Substitutions in an antibody Fv against a DUF5753 domain-containing protein

The target is a DUF5753 domain-containing protein from Nocardiopsaceae, and the binder is an antibody Fv. Structures and outcomes alike are computed here; no binding measurement stands behind any statement below.

Target sequence: MELHDPRVTYLRDLQRALADRQLGSKLAQTMHRGELTPTLCCDPYLGQAAVRVEDDQFTFLGVTTARVRVSVTRPEECVNELIRQRAGRTIST

Starting Fv, with VH and VL each numbered sequentially from its first residue: VH: EVQLVQSGAEVKKPGESLKISCKGSGYNFTILGIGWVRQMPGKGLEWMGIIILGISLLRYSPSFQGQVTISADKSISTAYLQWSSLKASDTAMYYCARFTPALGERGFWGQGTLVTVSS VL: DIVMTQSPDSLAVSLGERATINCKSSQSLSFFGSFVFPLAWYQQKPGQPPKLLIYWGDDRASGVPDRFSGSGSGTDFTLTISSLQAEDVAVYYCQQEYKGRTTFGQGTKVEIK

A model of the two together, with the target as the first chain:
Amino acid sequence: MELHDPRVTYLRDLQRALADRQLGSKLAQTMHRGELTPTLCCDPYLGQAAVRVEDDQFTFLGVTTARVRVSVTRPEECVNELIRQRAGRTIST
Amino acid sequence: EVQLVQSGAEVKKPGESLKISCKGSGYNFTILGIGWVRQMPGKGLEWMGIIILGISLLRYSPSFQGQVTISADKSISTAYLQWSSLKASDTAMYYCARFTPALGERGFWGQGTLVTVSS
Amino acid sequence: DIVMTQSPDSLAVSLGERATINCKSSQSLSFFGSFVFPLAWYQQKPGQPPKLLIYWGDDRASGVPDRFSGSGSGTDFTLTISSLQAEDVAVYYCQQEYKGRTTFGQGTKVEIK
């Protein structure tokens, strides 16, 4: 809709932070509480994870730690949290 | 400029071991996700698995689980594909690739390593 | 694993005409019911590694001519070459990455009629 939606701005900041770590993402709309809501669909290698903005916090979809929130002013921390939520898998060598 | 350079062609006998390599280089290159693809002569592409050191991920296709070992050495930006005992049916071209099609601008493939296994 | 089925297996098209390649997944690739799909298309010419054409279902990779486009949703995806050129003779593969698991379609060979 508008370039003035601050949620979109924060999600694009997160998208840049993901790209700095060579992780892809795609901005989309998803239905949340009856509204199409800006949502960042994250790299499939992070699991099927997505991020929304609520109350100036990044909030997580598709992961079991939904109570974790990260300030929109700290997108690099959000990337670290996405990685942490998936980093429990053991690399076999 | 990002490059994936693979080790040279191999001619082996059944039962022998083999380890082939994929070395990444480039001005801003880091090895975060290197996948391996098999292409048998005249056939299509088969995903074998992927290693992503930055998120501690190692994942195999079910068809290749227990058949090969994927590993990496971050200090020399190199990923490896390894067999403990080759079979004639392992004869194929093997590609390494950065499988981040989700990144789009960073989908790079190595030149391929031809492995020939014959008596 | 998600099976990717391409059709046709081979396709002959006159120069300048449209080529259409279909790819069907055994289950939906949608992220959370959105129109975002972790689906890519590759071109492979003889003796060469594959080259990325399309990612996220419909985004063109850098340097790919705009005659190539991706479309589709859910389980049904299409690569279109709007005006076939001689250099487009190749085998084309679709690829999915749903939940970080990758599979390729079996490939479609495109030839000049």

The first trial combined three substitutions: VH I55Q, VL F32S and VL E97M. In the parent sequence, I55 in CDR-H2 lay against target residues Y45, L46 and I83. F32 in CDR-L1 covered target Q48, A49, A50, L61 and G62, and E97 in CDR-L3 rested on target P44. Where the three were made together, the binder's predicted affinity slipped, and the parent sequence was kept. Q55 now met only target A87, S32 did little more than graze Q48, and M97 had only slight contact with P44. VH I31 moved onto target L23 and I83, and its backbone hydrogen-bonded to R86. The likely reason is the loss of apolar surface at VH 55 and VL 32, though the trial cannot apportion the effect.

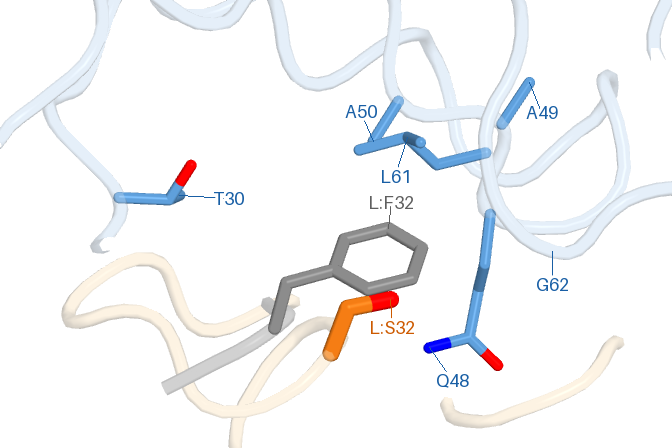
VL F32S, with the old side chain in gray, the new one in orange and target residues T30, Q48, A49, A50, L61 and G62 in blue. Dashes in these pictures mark polar contacts in a single prediction; the description keeps to bonds found in a majority of the models.

The second trial made one substitution, VH R59G, at the end of CDR-H2. In the parent sequence R59 had no lasting contact with the target. With R59G in place, binding was expected to stay level with the parent sequence, which was not replaced. G59 came only slightly near target I91. Elsewhere, the backbones of VH G26 and N28 gained hydrogen bonds to target Q22, while the backbone of VL S30 lost its bond to Q48. R59 probably had little to lose in this pose.

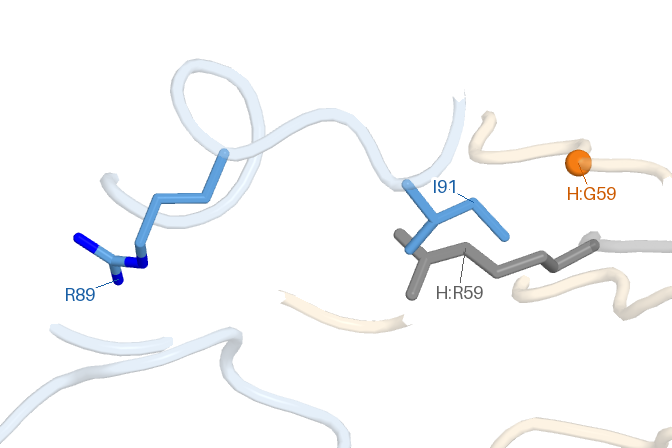
VH R59G, shown with target residues R89 and I91.

The third trial joined VH G54D, VH L57V and VL S34G. G54 had been only marginally close to target I83, L57 had packed against target Y45, and S34 in CDR-L1 had skirted A28, Q29, T30 and C41. A binder taking on all three was predicted to have its engagement with the target impaired, so none was carried forward. D54 came just within reach of target R86, V57 made no lasting contact, and G34 grazed only T30. VH L103 also came away from Q22 and L23. The shorter valine may have reached Y45 less well than leucine, but the three effects cannot be separated.

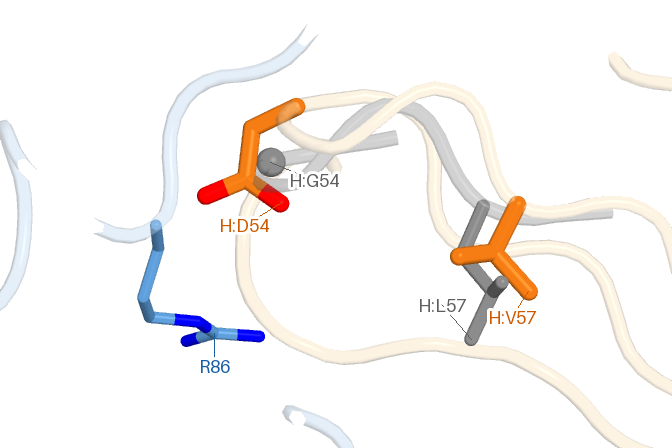
VH L57V and G54D, with the old binder laid onto the new pose and target residue R86 shown.

The fourth trial tested VH I52T alone. I52, in CDR-H2, had packed against target Y45. The modelled verdict on this variant was neutral for binding, and the parent sequence stood. T52 kept only a light touch on Y45. VH I31 settled on target I83, VH I55 exchanged I83 for A87, and VL W56 reached D43. Other apolar CDR-H2 residues also met Y45, which may be why the smaller, more polar threonine was tolerated.

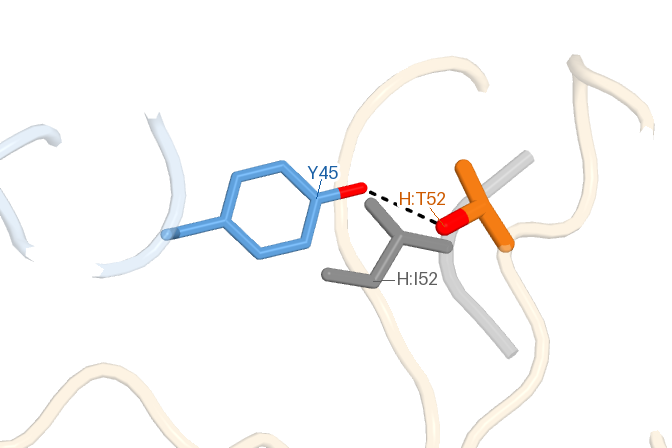
VH I52T, with the old binder laid onto the new pose and target residue Y45 shown.

The fifth trial brought together VH N28L, VL V36E and VL G100K. N28 in CDR-H1 had brushed target Q22. V36 in CDR-L1 had packed against target K26, A28 and C41, and the backbone of G100 in CDR-L3 had hydrogen-bonded to the backbone of P44. Judged against the parent sequence, the combination was predicted to confer diminished binding, and it was dropped. E36 formed a salt bridge with K26 but left C41. K100 lay on Y45 and hydrogen-bonded to it through its backbone, L28 found no lasting partner, and VL W56 came off S25 and P44. VL D58 and D59 already paired with K26, so a third acid may have added little; the trial does not show which substitution did the harm.

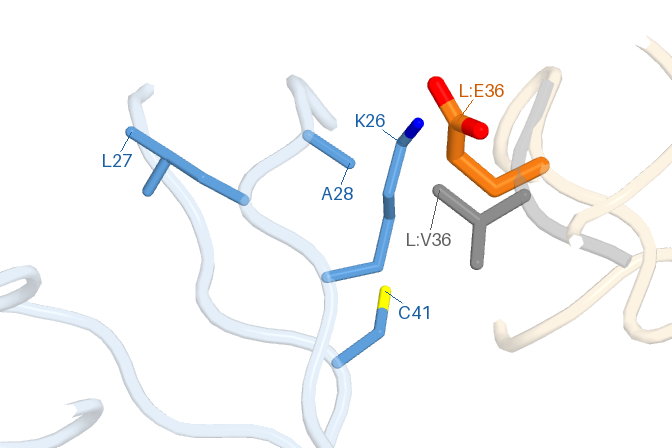
VL V36E, shown with target residues K26, L27, A28 and C41.

The sixth trial made VH L32E in CDR-H1, where L32 had lain against target R21 and Q22. Where this substitution was made, predicted affinity was preserved, and the parent sequence remained in place. E32 stayed against Q22 but no longer met R21, and no salt bridge appeared. Since both target neighbours are polar, the leucine was probably contributing little that a charged side chain could not replace.

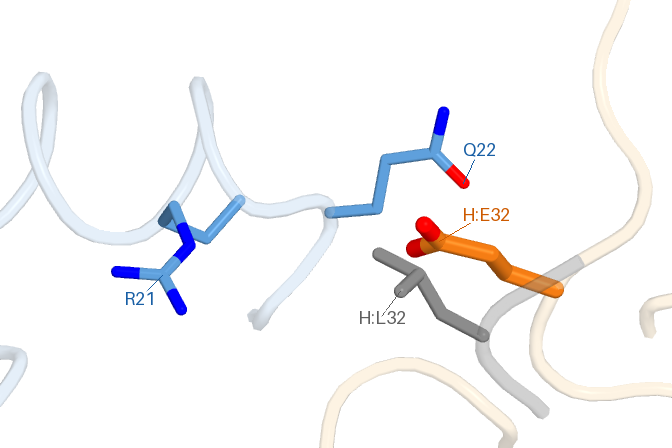
VH L32E, shown with target residues R21 and Q22.

The seventh trial made VL K99R in CDR-L3, where K99 had packed against target Q48. With R99, binding was expected to hold level with the parent sequence, which was retained. The arginine occupied the same place against Q48. Both side chains are long and positively charged, which probably accounts for the small difference.

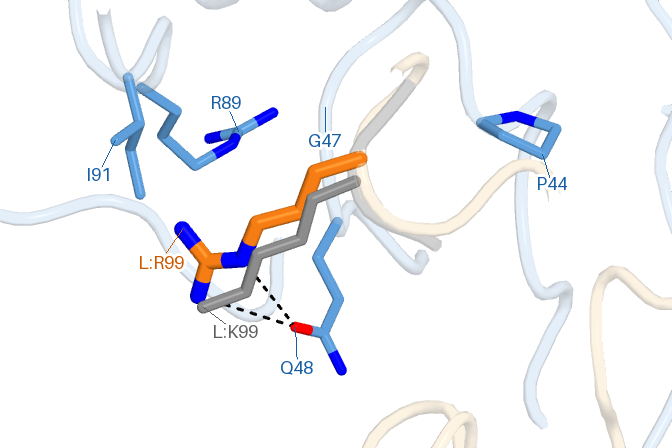
VL K99R, shown with target residues P44, G47, Q48, R89 and I91.

The eighth trial made VL P38W in CDR-L1, where P38 had only skimmed target P44. A binder with this substitution was predicted to engage the target less well, and P38 was kept. W38 did gain contact, lying against target C41, C42 and P44, and VH R98 formed a salt bridge with D43. VH L103, however, came away from L23 and G24. The bulk of tryptophan may have disturbed the neighbouring fit, but the contacts alone do not settle the matter.

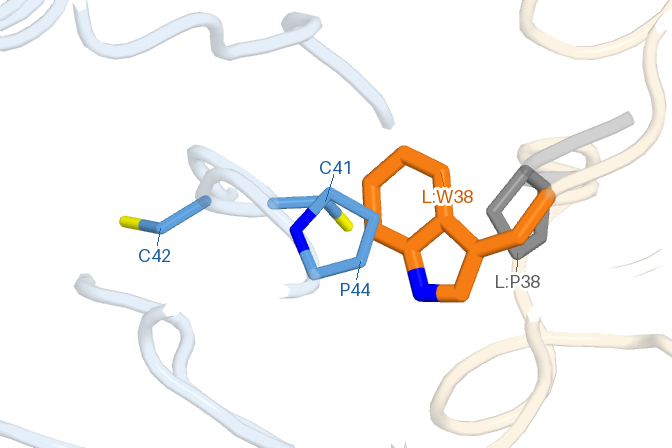
VL P38W, shown with target residues C41, C42 and P44.

The ninth trial combined VH L32Q, VL W56E and VL T102F. L32 had touched target R21 and Q22. W56 in CDR-L2 had packed against S25, K26 and P44, and T102 in CDR-L3 had hydrogen-bonded to Y45. The modelled verdict was strongly destabilizing for binding, and the parent sequence was kept. The model no longer placed the binder reliably, so no new contacts can be read. Losing the broad aromatic surface of W56 is a plausible contributor, but nothing here isolates it.

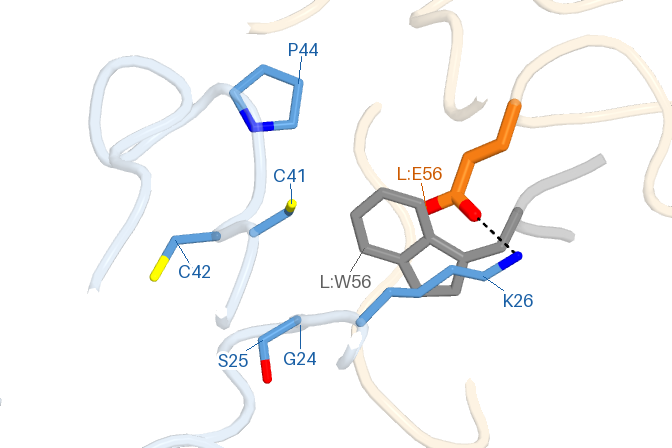
VL W56E, shown with target residues G24, S25, K26, C41, C42 and P44.

The tenth trial returned to VL F32, this time with F32L. F32 still covered target Q48, A49, A50, L61 and G62. Judged against the parent sequence, F32L was predicted to confer improved binding, and it became part of the new parent sequence. L32 kept Q48 and G62 but gave up the other three residues, while VL F31 reached A49. Hydrogen bonds to Q48 from the VL S30 backbone and from Y98 were lost. A smaller apolar side chain may suit this patch better, though the contacts do not plainly explain the gain.

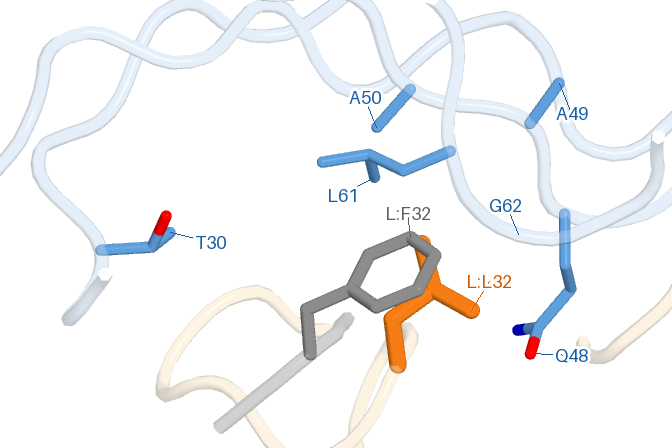
VL F32L, shown with target residues T30, Q48, A49, A50, L61 and G62.

The eleventh trial, now built on L32, made VL S34L. S34 had only grazed target T30. Where S34L was made, predicted affinity was unchanged, and S34 stayed. L34 packed against T30, L32 spread onto A49 and A50, and VL T102 hydrogen-bonded to Y45. The added apolar contact was evidently not enough to shift the prediction, and the contacts do not say why.

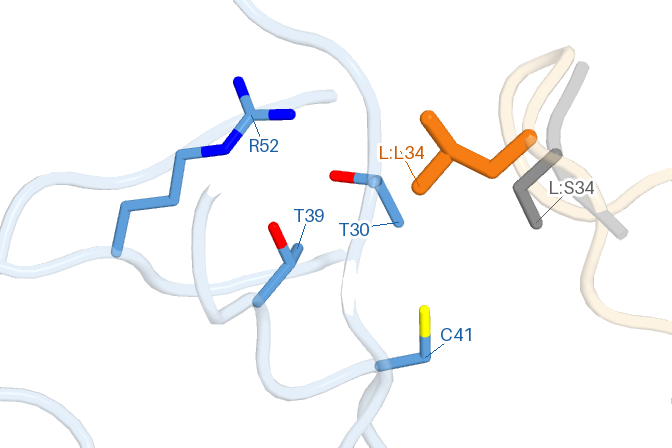
VL S34L, shown with target residues T30, T39, C41 and R52.

The twelfth trial made VH L103F in CDR-H3. L103 had packed against target A19, Q22, L23 and G24. Binding of the variant was expected to decrease relative to the parent sequence, and L103 was retained. F103 sat against Q15 instead, VH R98 lost its hydrogen bond to Q22, and VH A102 left G24. The larger aromatic ring probably did not fit where leucine had.

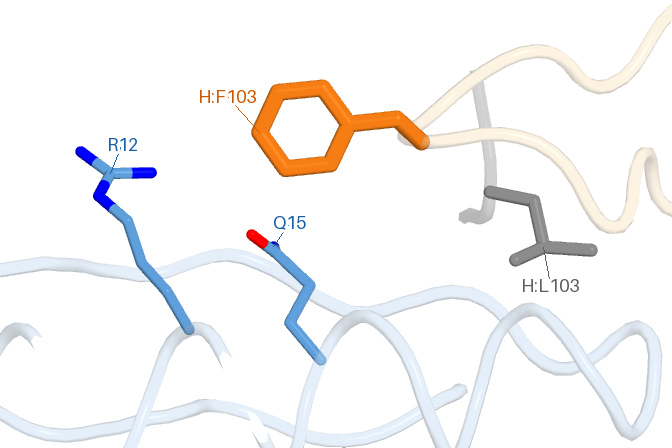
VH L103F, with the old binder laid onto the new pose and target residues R12 and Q15 shown.

The thirteenth trial made VL E97Q. E97 had rested on target P44 with its negative charge close to that of D43. With Q97, engagement with the target was predicted to be preserved, and E97 was kept. Q97 stayed on P44 and gained a hydrogen bond to Y45. Removing the like charge might have been expected to help, but the prediction showed no such gain.

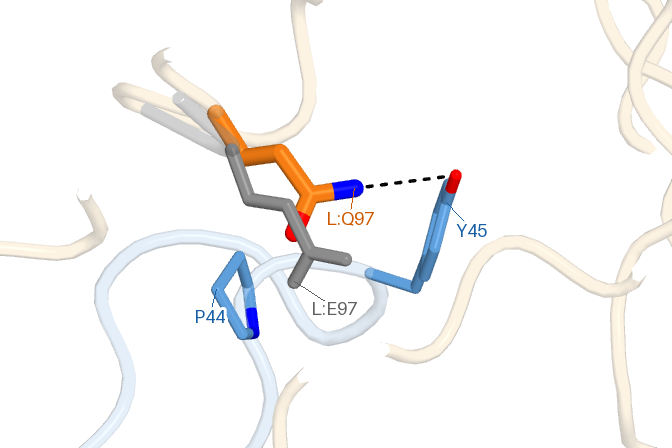
VL E97Q, shown with target residues P44 and Y45.

The fourteenth trial joined VH A102M, VL P38D and VL Y98D. A102 had packed against target G24, P38 had lightly touched P44, and Y98 had lain on Q48. The modelled verdict was strongly destabilizing for binding, and all three were set aside. The whole binder shifted on the target: M102 moved to D43, and neither new aspartate held a lasting contact. Losing the tyrosine's surface on Q48 may have contributed, but the effects remain entangled.

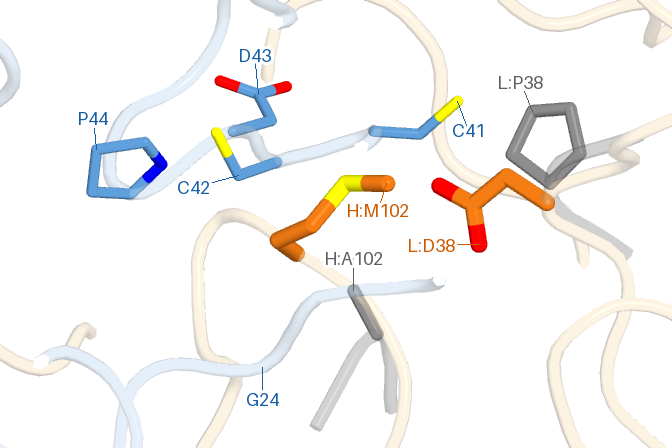
VH A102M and VL P38D, with the old binder laid onto the new pose and target residues G24, C41, C42, D43 and P44 shown.

The fifteenth trial combined VH R59H, VL W56G and VL E97Y. R59 had stood near target R86, a like charge. W56 had packed against S25, K26, C42 and P44 and hydrogen-bonded to the S25 backbone, while E97 had touched P44 near D43. Judged against the parent sequence, the trio was predicted to confer greatly diminished binding, and the parent was kept. No dependable placement emerged from which to read contacts. Glycine removes all of the tryptophan's side-chain surface, a likely but unisolated cause.

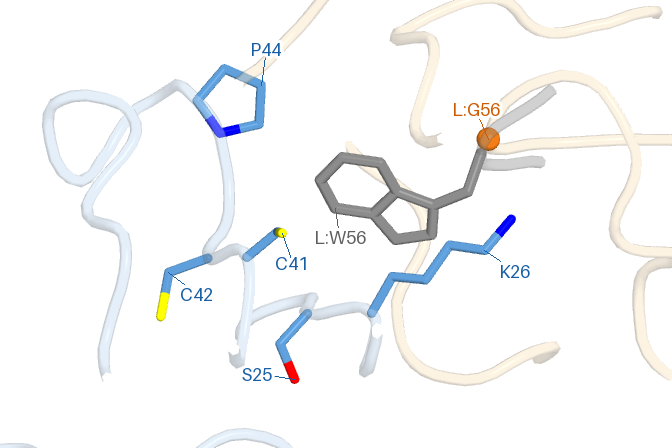
VL W56G, shown with target residues S25, K26, C41, C42 and P44.

The sixteenth trial made VH T100E in CDR-H3, where T100 had barely reached target Q22. Where T100E was made, predicted affinity slipped, and T100 stayed. E100 came close to D43, and VL W56 lost its hydrogen bond to the S25 backbone. Repulsion between the two negative charges is the probable reason.

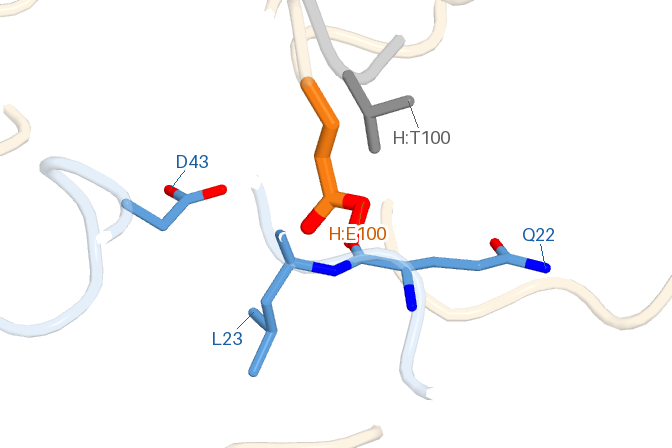
VH T100E, shown with target residues Q22, L23 and D43.

The seventeenth trial combined VL S34F, VL Y98L and VL T102P. S34 had grazed target T30, Y98 had packed against Q48, and T102 had only lightly met Y45. With all three in place, binding was expected to increase relative to the parent sequence, and they were carried forward together. F34 packed against T30 and C41, L98 stayed on Q48, and P102 lay against Y45. L32 also regained A49 and hydrogen-bonded to Q48 through its backbone. Added apolar contact is a reasonable explanation, but the credit cannot be divided.

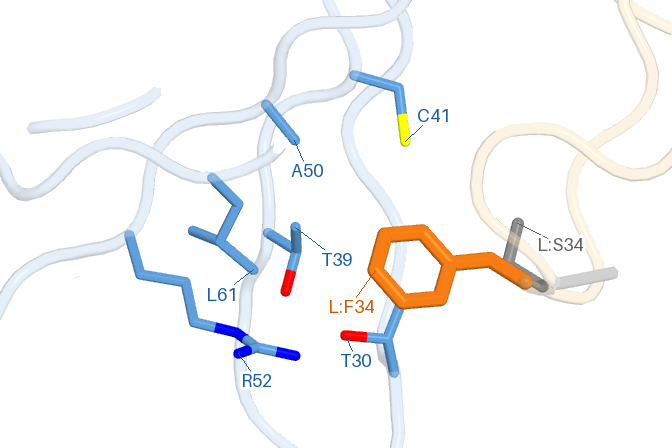
VL S34F, shown with target residues T30, T39, C41, A50, R52 and L61.

The best design overall was the one from this last trial, carrying VL F32L, S34F, Y98L and T102P. It was predicted to bind far better than the starting Fv.

Final Fv, VH and VL: VH: EVQLVQSGAEVKKPGESLKISCKGSGYNFTILGIGWVRQMPGKGLEWMGIIILGISLLRYSPSFQGQVTISADKSISTAYLQWSSLKASDTAMYYCARFTPALGERGFWGQGTLVTVSS VL: DIVMTQSPDSLAVSLGERATINCKSSQSLSFLGFFVFPLAWYQQKPGQPPKLLIYWGDDRASGVPDRFSGSGSGTDFTLTISSLQAEDVAVYYCQQELKGRPTFGQGTKVEIK

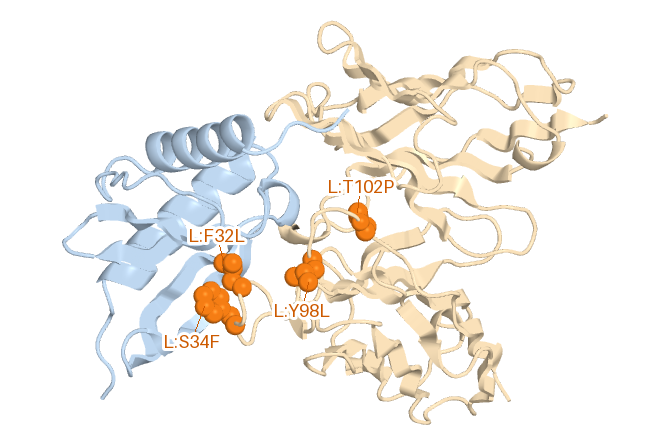
The whole final complex, with the target in pale blue, the binder in pale orange and the side chains that differ from the start as orange spheres.

Taken together, the predictions favor a binder that offers this target a mostly apolar surface with a few well-placed charges. In VH, I50, I52, I55 and L57 gather around target Y45, L46 and I83. Position 52 tolerated threonine, whereas changes at 55 and 57 appeared only in weaker combinations. L103 should remain leucine rather than phenylalanine, and position 100 should not carry an acid near target D43. VH 32 is more forgiving, since glutamate was accepted there.

In VL, position 32 favors leucine over phenylalanine against target Q48, A49 and G62; serine appeared only in a weaker combination. Apolar side chains at 34, 98 and 102 were favored as a set, although leucine alone at 34 made no difference. W56 is best kept over target S25, K26 and P44, with some doubt, because it was replaced only in combinations that failed badly. D58 and D59 supply salt bridges to target K26, though neither was tested by substitution. Position 38 should stay small, as tryptophan weakened the prediction, while 97 accepted glutamine and 99 accepted arginine. The broader caution is that a new contact, even a salt bridge, is no gain if it disturbs the packing around it.